Target: four helix bundle protein, from unclassified Microcoleus (possibly one domain of the full sequence): MSHREQYIWQRGIYLCQLCYELTKSFHPSELYGITSQIRCASVSIPANIAEGYGRVTRQEYIRYLRIALGSLRELDTHLVISEKVGFAAL
Starting nanobody, numbered sequentially along the chain: EVQLVESGGGLVQPGGSLRLSCAASGSISSLDIYAWYRQAPGKGRELVAGIYLLAVTKYADSVKGRFTISRDNAKNTLYLQMNSLRPEDTAVYYCAFEGVIGLDPDPWDYWGQGTLVTVSS

The predicted pose of the binder on its target:
């Protein structure tokens, strides 16, 4: 596992920690709504990075990184929605 | 590419206040980290305050209760309100924007050129 691969995974873990910290302030009615969606997307990022590291073929490795990228894009959308509807930073 | 321009520094007496601004140009994501750093003469650069993921704020212990970080997304501007200033707060203050966390193949850390804050009688 290369230095950059360890860094990318560690950055994914940090992102997940920040997402949990952010969503602690969300209204409890969102626990199974946007809070759950944010936390799930955030956890999927480092999980799929780590899964890709365990793969034998480069194509499988790239597939898991693409899954992680998809979760990152989903997370970004959830954060945008949270700001626009007033769940965060208000 | 992001360019950062700090303003609002100057000379102020102990106990005074200043508000620093950092105007950003370019594309900024909700995943970006916004922070103020400072560097006093003969010292390394240290984190002063950061905003993570919209609203998660973190402060250095030495400034808690006195400084407030905020942002105006409509203007792409980061602020640092500094109250109850002390001589120890004398430093060049830098704003920083870090790129999207995680899988960005082109990670970038963007820094302004700095604005000087001098706290002296």
């Amino acid at each position: 596992m290369s230095h950059r691969e360890q860094y990318i995974w560690q950055r994914g873990i940090y992102l997940c920690q920040l997402c949990y910290e952010l969503t602690k302030s969300f209204h409890p009615s969102e626990l199974y709504g946007i809070t759950s969606q944010i936390r799930c997307a955030s956890v999927s990022i480092p999980a799929n990075i780590a899964e890709g590291y365990g793969r034998v073929t480069r194509q499988e490795y790239i597939r898991y990184l693409r899954i992680a990228l998809g979760s990152l894009r989903e997370l970004d959308t959830h954060l945008v929605i949270s700001e626009k509807v007033g769940f965060a930073a208000l | 590419e992001v360019q950062l321009v700090e303003s609002g520094g100057g000379l102020v007496q102990p106990g005074g206040s200043l508000r620093l601004s950092c105007a950003a140009s370019g594309s900024i994501s909700s995943l970006d980290i916004y922070a103020w750093y400072r560097q006093a003469p003969g010292k390394g650069r240290e984190l002063v305050a950061g905003i993570y993921l919209l609203a998660v704020t973190k402060y250095a212990d030495s400034v808690k209760g006195r400084f407030t970080i905020s942002r105006d997304n409509a203007k792409n501007t980061l602020y640092l309100q500094m109250n109850s200033l002390r001589p120890e707060d004398t430093a060049v203050y830098y704003c920083a924007f870090e790129g999207v966390i995680g899988l960005d193949p082109d990670p970038w850390d963007y820094w302004g050129q700095g604005t000087l804050v001098t706290v002296s009688s």

Every structure and every effect on binding reported here was computed, taken from a structure prediction model's scoring of the interface, and none was measured.

## Mutant 1: p.Val56Ile + p.Gly102Arg

Next to the parent, here the starting nanobody, the p.Val56Ile + p.Gly102Arg mutant was predicted to bind the target better. Binder Val56, in CDR2, packed against target Glu21 and Leu22; Ile56 kept both and added target Leu18. In CDR3, Gly102 had brushed target Ile8 and Arg11, and Arg102 touched only Ile8, lightly. Binder Ile101 lost its packing on target Leu15. The larger, greasier Ile56 probably suited the Leu18 side of the helix, although the two substitutions were not separated. This mutant became the parent.

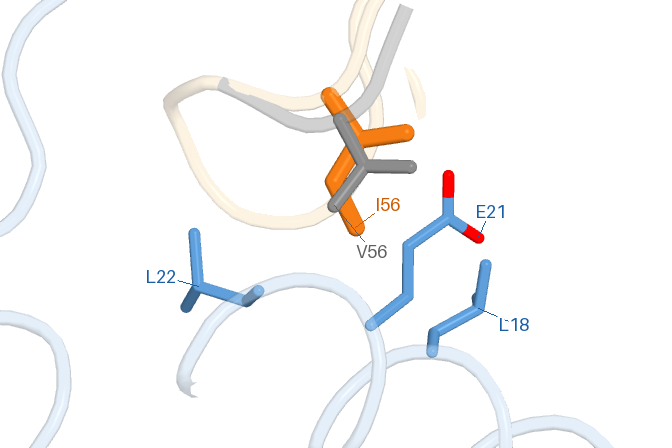
Close-up of p.Val56Ile, with the old side chain in gray, the new one in orange and target residues Leu18, Glu21 and Leu22 in blue. Here and below, any dashes link polar atoms that lie close in one sampled model; only those that persist from model to model count as bonds in the text.

## Mutant 2: p.Leu31Arg + p.Ile51Leu + p.Leu103Ala

The p.Leu31Arg + p.Ile51Leu + p.Leu103Ala mutant was scored. Predicted verdict: loss. In CDR1, binder Leu31 had packed on target Leu72, Leu75 and Asp76; Arg31 formed a salt bridge with Asp76 and packed on Leu79 and Val80 instead. In CDR2, residue 51 stayed on target Leu90. In CDR3, Leu103 had packed on target Ala68, Leu69 and Leu72, whereas Ala103 only grazed the two leucines. The binder also shifted, and the backbone hydrogen bond from its Val100 to target Arg11 disappeared. The small Ala103 probably filled the leucine patch poorly, but the three effects could not be split. The parent was retained.

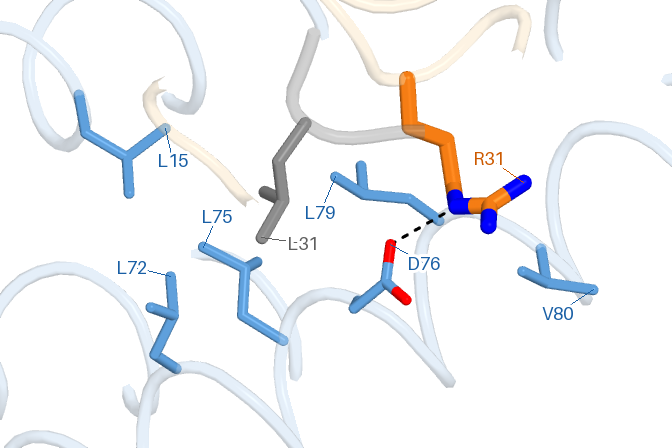
Close-up of p.Leu31Arg, with target residues Leu15, Leu72, Leu75, Asp76, Leu79 and Val80.

## Mutant 3: p.Ser30Ala + p.Ile33Leu + p.Leu53Asn

With p.Ser30Ala + p.Ile33Leu + p.Leu53Asn made in this binder, predicted binding to the target went down, and by a large margin. In the parent, the CDR1 residue Ser30 hydrogen-bonded to target Asp76 and packed on Leu79, while Ile33 made slight contact with Arg11. The CDR2 residue Leu53 packed on target Leu15, Leu18 and Cys19. The model found no reliable placement for the mutant, so no new contacts could be read. A polar Asn53 was probably a poor match for that greasy patch, though its share of the loss is unknown. The parent stood.

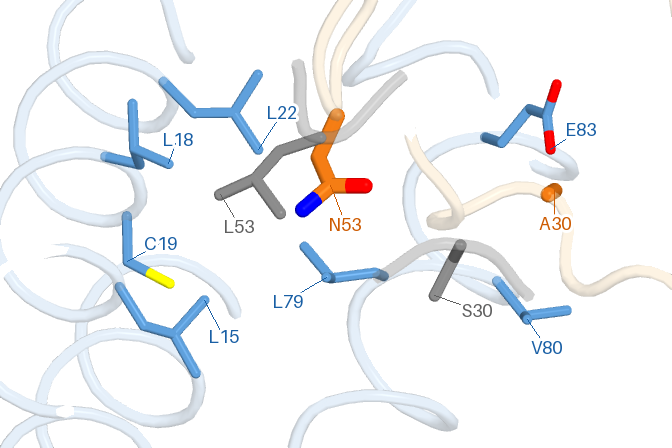
Close-up of p.Leu53Asn and p.Ser30Ala laid onto the parent's pose, with target residues Leu15, Leu18, Cys19, Leu22, Leu79, Val80 and Glu83.

## Mutant 4: p.Leu53Asp + p.Ala55Asn + p.Val100Trp

Next to the parent, the p.Leu53Asp + p.Ala55Asn + p.Val100Trp mutant was predicted to bind the target far worse. Two substitutions fell in CDR2, where binder Leu53 packed on target Leu15, Leu18 and Cys19, and Ala55 on target Ala88. The third was in CDR3, where Val100 packed on target Tyr14, Leu15 and Leu18 and its backbone hydrogen-bonded to Arg11. None of these contacts could be traced in the mutant, whose docking was unresolved. A charged Asp53 among nonpolar side chains was one likely cause, but the substitutions were not tested apart. The parent carried on.

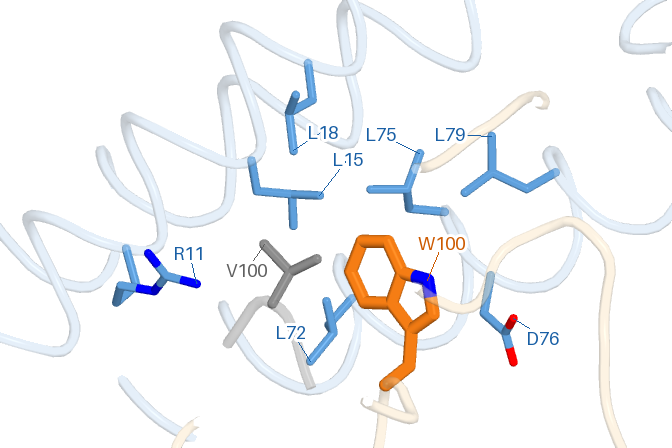
Close-up of p.Val100Trp laid onto the parent's pose, with target residues Arg11, Leu15, Leu18, Leu72, Leu75, Asp76 and Leu79.

## Mutant 5: p.Leu53Thr

The p.Leu53Thr mutant was scored. Predicted verdict: a large loss. This substitution was made alone, so the effect belonged to position 53. Binder Leu53, in CDR2, packed on target Leu15, Leu18 and Cys19, and with Thr53 the model no longer placed the binder with any confidence. Threonine is smaller and more polar than leucine, which probably left this nonpolar patch poorly covered. The parent was unchanged.

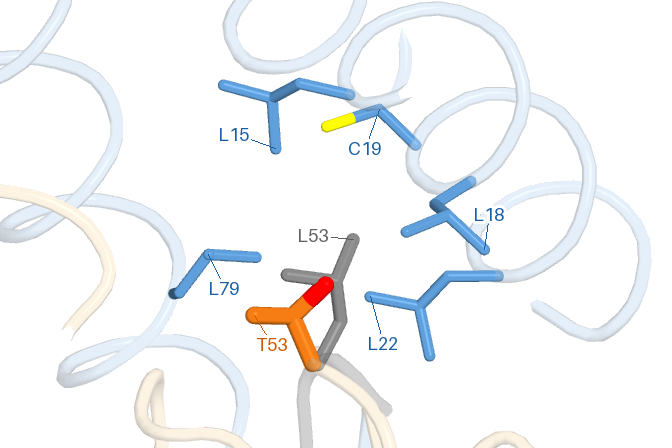
Close-up of p.Leu53Thr laid onto the parent's pose, with target residues Leu15, Leu18, Cys19, Leu22 and Leu79.

## Mutant 6: p.Leu53Asp + p.Ile101Asn

With p.Leu53Asp + p.Ile101Asn made in this binder, predicted binding to the target went down sharply. Binder Leu53 held the same Leu15, Leu18 and Cys19 patch as before, and the CDR3 residue Ile101 packed on target Ile8, Arg11 and Leu72. Neither set of contacts could be followed into the mutant, for which no dependable complex was predicted. Both substitutions put polar groups where the parent had greasy ones, a likely reason for the loss, but how much each contributed was not resolved. The parent was kept.

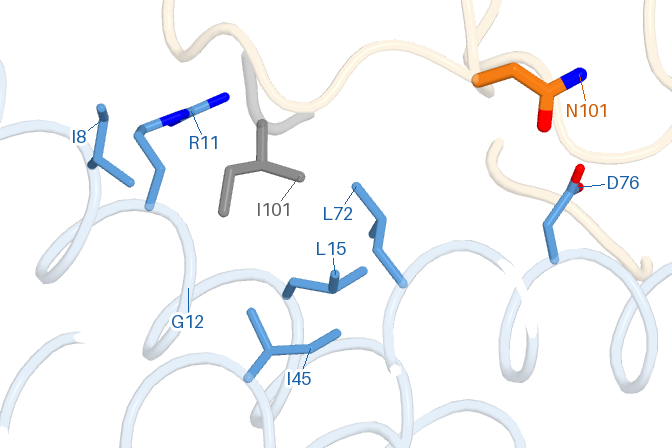
Close-up of p.Ile101Asn laid onto the parent's pose, with target residues Ile8, Arg11, Gly12, Leu15, Ile45, Leu72 and Asp76.

## Mutant 7: p.Ser29Pro + p.Ser30Asp + p.Ile51Val

Next to the parent, the p.Ser29Pro + p.Ser30Asp + p.Ile51Val mutant was predicted to bind the target far worse. In CDR1, binder Ser29 lay lightly against target Asp76, and Ser30 hydrogen-bonded to Asp76 while packing on Leu79. In CDR2, Ile51 packed on target Leu90. The predicted complex was too uncertain to show what replaced them. Asp30 would have brought a second negative charge close to target Asp76, and repulsion probably contributed, though the other two substitutions cannot be excluded. The parent remained.

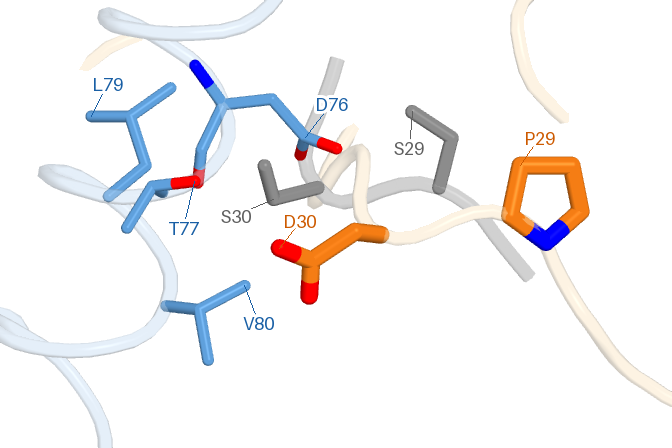
Close-up of p.Ser30Asp and p.Ser29Pro laid onto the parent's pose, with target residues Asp76, Thr77, Leu79 and Val80.

## Mutant 8: p.Ser30Thr + p.Leu54Trp + p.Lys58Asp

The p.Ser30Thr + p.Leu54Trp + p.Lys58Asp mutant was scored. Predicted verdict: a large loss. Binder Ser30 was the CDR1 partner of target Asp76. In CDR2, Leu54 packed on target Leu79 and Glu83, and Lys58 formed a salt bridge with target Glu21. The mutant gave no trustworthy arrangement to compare. Asp58 reversed the charge facing Glu21, so an attraction probably became a repulsion; the effects of Thr30 and Trp54 stayed hidden behind it. The parent was not replaced.

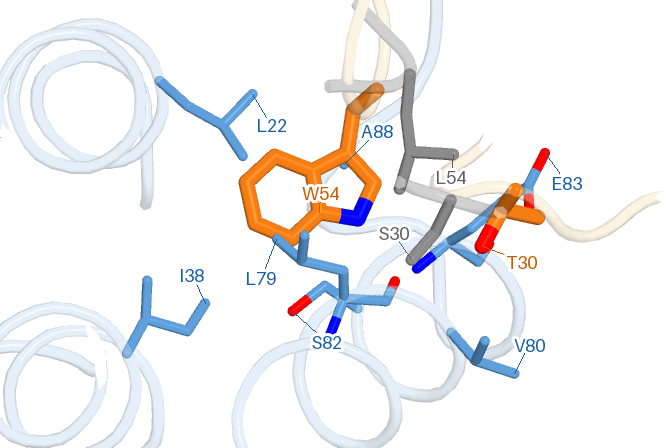
Close-up of p.Leu54Trp and p.Ser30Thr laid onto the parent's pose, with target residues Leu22, Ile38, Leu79, Val80, Ser82, Glu83 and Ala88.

## Mutant 9: p.Ser29Thr + p.Leu53Ile

With p.Ser29Thr + p.Leu53Ile made in this binder, predicted binding to the target went down, again by a large margin. Binder Ser29 only skimmed target Asp76, while Leu53 packed on target Leu15, Leu18 and Cys19. The model did not settle on a pose for the mutant. Both substitutions were conservative in polarity, and the contacts did not explain so large an effect. The parent was retained.

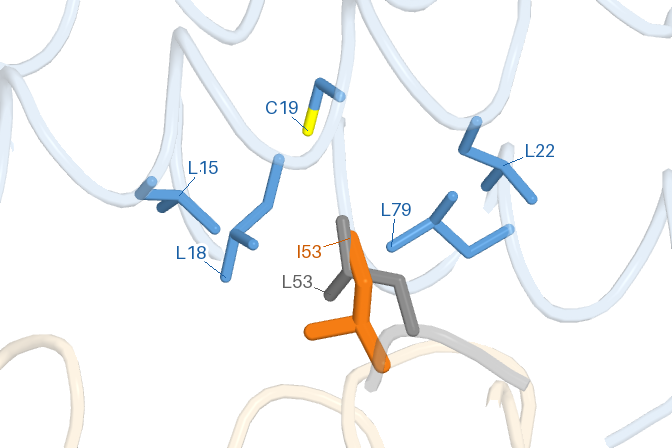
Close-up of p.Leu53Ile, with target residues Leu15, Leu18, Cys19, Leu22 and Leu79.

## Mutant 10: p.Val100Ile

Next to the parent, the p.Val100Ile mutant was predicted to bind the target better. The CDR3 residue kept its backbone hydrogen bond to target Arg11 and its packing on Leu15, but its contacts with target Tyr14 and Leu18 were no longer seen. Binder Tyr52, in CDR2, now packed on Tyr14. Isoleucine is slightly larger than valine and equally nonpolar, which fits this surface, but the contact changes alone did not clearly account for the gain. This mutant became the parent.

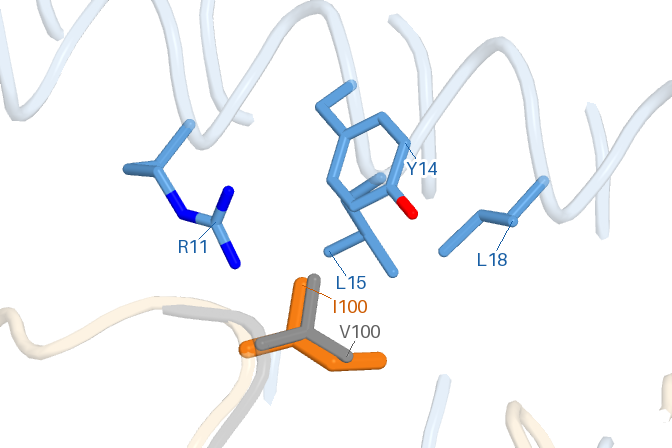
Close-up of p.Val100Ile, with target residues Arg11, Tyr14, Leu15 and Leu18.

## Mutant 11: p.Leu31Glu + p.Tyr52Asp + p.Ala55Gly

The p.Leu31Glu + p.Tyr52Asp + p.Ala55Gly mutant was scored. Predicted verdict: a large loss. In the parent, binder Leu31 packed on target Leu72, Leu75 and Asp76, Tyr52 on target Tyr14 and Leu18, and Ala55 on target Ala88. No firm binding mode emerged for the mutant. Glu31 placed a negative charge beside target Asp76, a probable source of repulsion, but the three substitutions were inseparable. The parent stood.

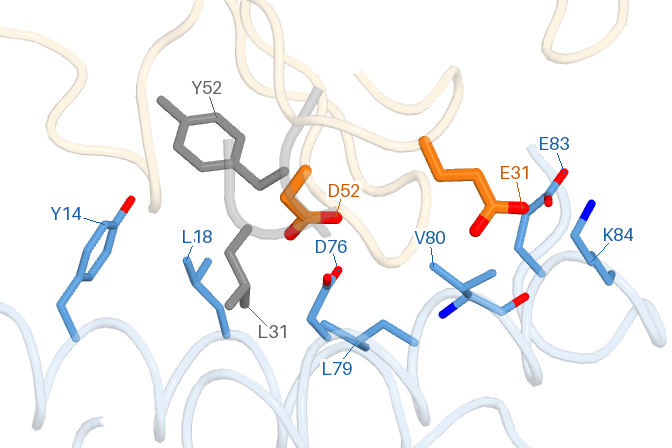
Close-up of p.Leu31Glu and p.Tyr52Asp laid onto the parent's pose, with target residues Tyr14, Leu18, Asp76, Leu79, Val80, Glu83 and Lys84.

## Mutant 12: p.Leu31Tyr + p.Leu53Ile + p.Leu54Thr

With p.Leu31Tyr + p.Leu53Ile + p.Leu54Thr made in this binder, predicted binding to the target went down by a large margin. The binder moved. Tyr31 held no lasting contact, where Leu31 had packed on target Leu72, Leu75 and Asp76. Residue 53 left target Leu18, Cys19 and Leu22 for Leu75 and Asp76, keeping Leu79. Leu54 had packed on target Glu83; Thr54 hydrogen-bonded to Asp76 and packed on Val80. Binder Ser30 lost its contacts with Asp76 and Leu79. The new polar contacts probably did not repay the lost nonpolar packing. The parent carried on.

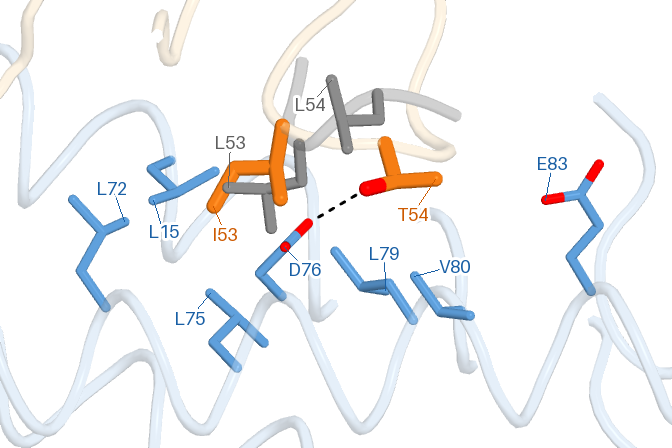
Close-up of p.Leu53Ile and p.Leu54Thr, with the old binder laid onto the new pose and target residues Leu15, Leu72, Leu75, Asp76, Leu79, Val80 and Glu83.

## Mutant 13: p.Leu31Asn + p.Leu54Ile

Next to the parent, the p.Leu31Asn + p.Leu54Ile mutant was predicted to bind the target worse. Asn31 kept none of the packing that binder Leu31 had on target Leu72, Leu75 and Asp76. Ile54 exchanged target Glu83 for Leu79 and Val80. The pose shifted, Leu53 picked up target Leu15, Leu72 and Leu75, and Ser30 again lost Asp76 and Leu79. The polar Asn31 was probably ill suited to the leucines, but Ile54 may also have played a part. The parent was unchanged.

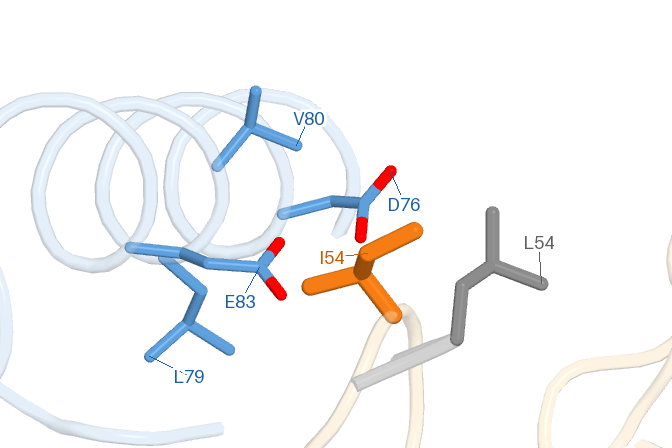
Close-up of p.Leu54Ile, with the old binder laid onto the new pose and target residues Asp76, Leu79, Val80 and Glu83.

## Mutant 14: p.Ser30Ala + p.Thr57Ile + p.Asp109Glu

The p.Ser30Ala + p.Thr57Ile + p.Asp109Glu mutant was scored. Predicted verdict: gain. Ala30 gave up the side-chain hydrogen bond to target Asp76 but kept the backbone one, along with packing on Leu79, and neighboring Ser29 now hydrogen-bonded to Asp76. In CDR2, Thr57 had only grazed target Leu90, whereas Ile57 packed on it. In CDR3, residue 109 had no steady target contact before or after. The nonpolar Ile57 probably helped by meeting a leucine, although the gain belonged to the set. This mutant became the parent.

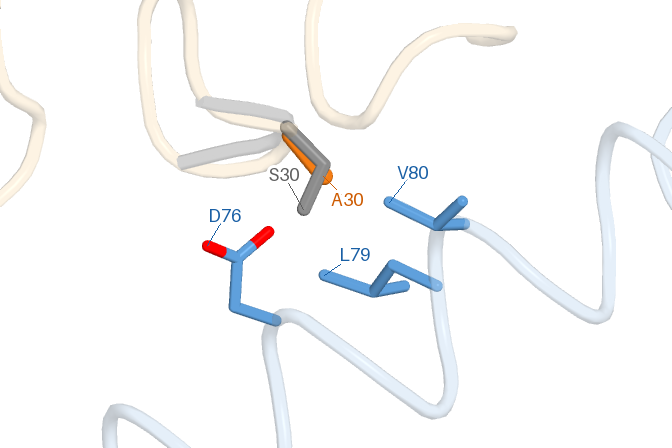
Close-up of p.Ser30Ala, with target residues Asp76, Leu79 and Val80.

## Mutant 15: p.Ile100Val + p.Asp104Gly

With p.Ile100Val + p.Asp104Gly made in this binder, predicted binding to the target stayed put. Val100 kept everything Ile100 had: the backbone hydrogen bond to target Arg11 and packing on Tyr14, Leu15 and Leu18. Asp104, also in CDR3, had barely met target Leu69, and Gly104 did not meet it steadily. Binder Arg71, in the framework, gained a salt bridge with target Glu83, while Leu31 lost Leu15. The near-identical contacts at position 100 fit the neutral result. The parent was kept.

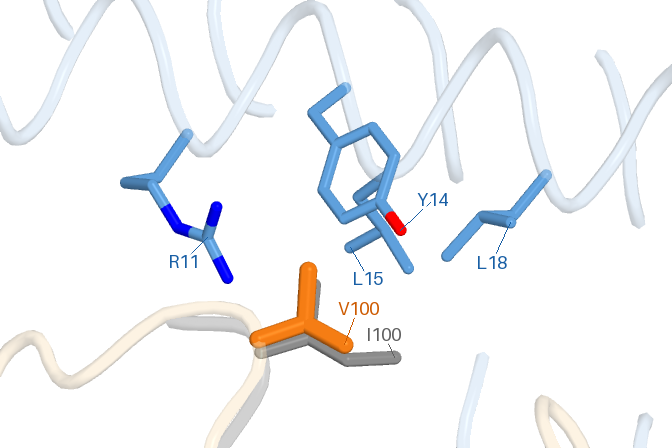
Close-up of p.Ile100Val, with target residues Arg11, Tyr14, Leu15 and Leu18.

## Mutant 16: p.Asp104Gly

Next to the parent, the p.Asp104Gly mutant was predicted to bind the target equally well. Made alone, the substitution removed only the faint contact between binder Asp104 and target Leu69, and the salt bridge from binder Arg71 to target Glu83 appeared again. A side chain with so little contact probably had little to lose. The parent remained.

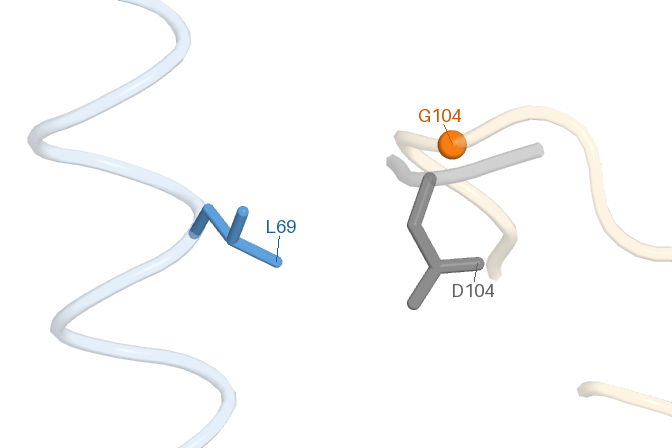
Close-up of p.Asp104Gly, with target residue Leu69.

## Best design

The best design was mutant 14, predicted to bind far better than the starting nanobody. It carried p.Ser30Ala, p.Val56Ile, p.Thr57Ile, p.Val100Ile, p.Gly102Arg and p.Asp109Glu.

Final nanobody: EVQLVESGGGLVQPGGSLRLSCAASGSISALDIYAWYRQAPGKGRELVAGIYLLAIIKYADSVKGRFTISRDNAKNTLYLQMNSLRPEDTAVYYCAFEGIIRLDPDPWEYWGQGTLVTVSS

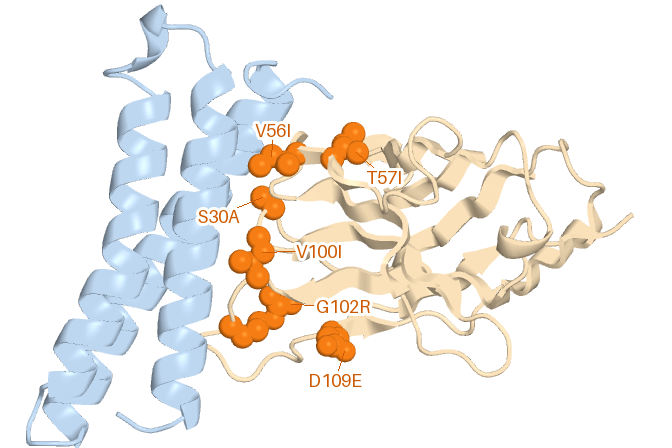
The whole final complex, with the target in pale blue, the binder in pale orange and the side chains that differ from the start as orange spheres.

## What this target favors in a binder

The predictions favored a nonpolar binder surface against the target's leucine-rich helices, framed by a few polar contacts. Position 53 gave the clearest lesson: leucine was preferred, and threonine alone was costly. Asparagine, aspartate and isoleucine there appeared only in losing combinations.

Leucine also looked best at positions 31 and 54, and nonpolar side chains at 101 and 103, but their replacements were never tested alone. Isoleucine at 56 and 57 came with gains, each within a set. At position 100, isoleucine improved on valine in one background, yet valine with Gly104 matched it in a later one, so either seemed workable; tryptophan appeared only in a losing set.

Charge deserved equal care. Lys58 suited target Glu21, and the predictions gave no support for acidic side chains facing Glu21 or Asp76. Near Asp76, alanine at position 30 was accepted in the best design, so the serine side chain was not essential there. An arginine at 31 did reach Asp76, but its mutant still lost. Position 104 tolerated glycine and seemed free to vary.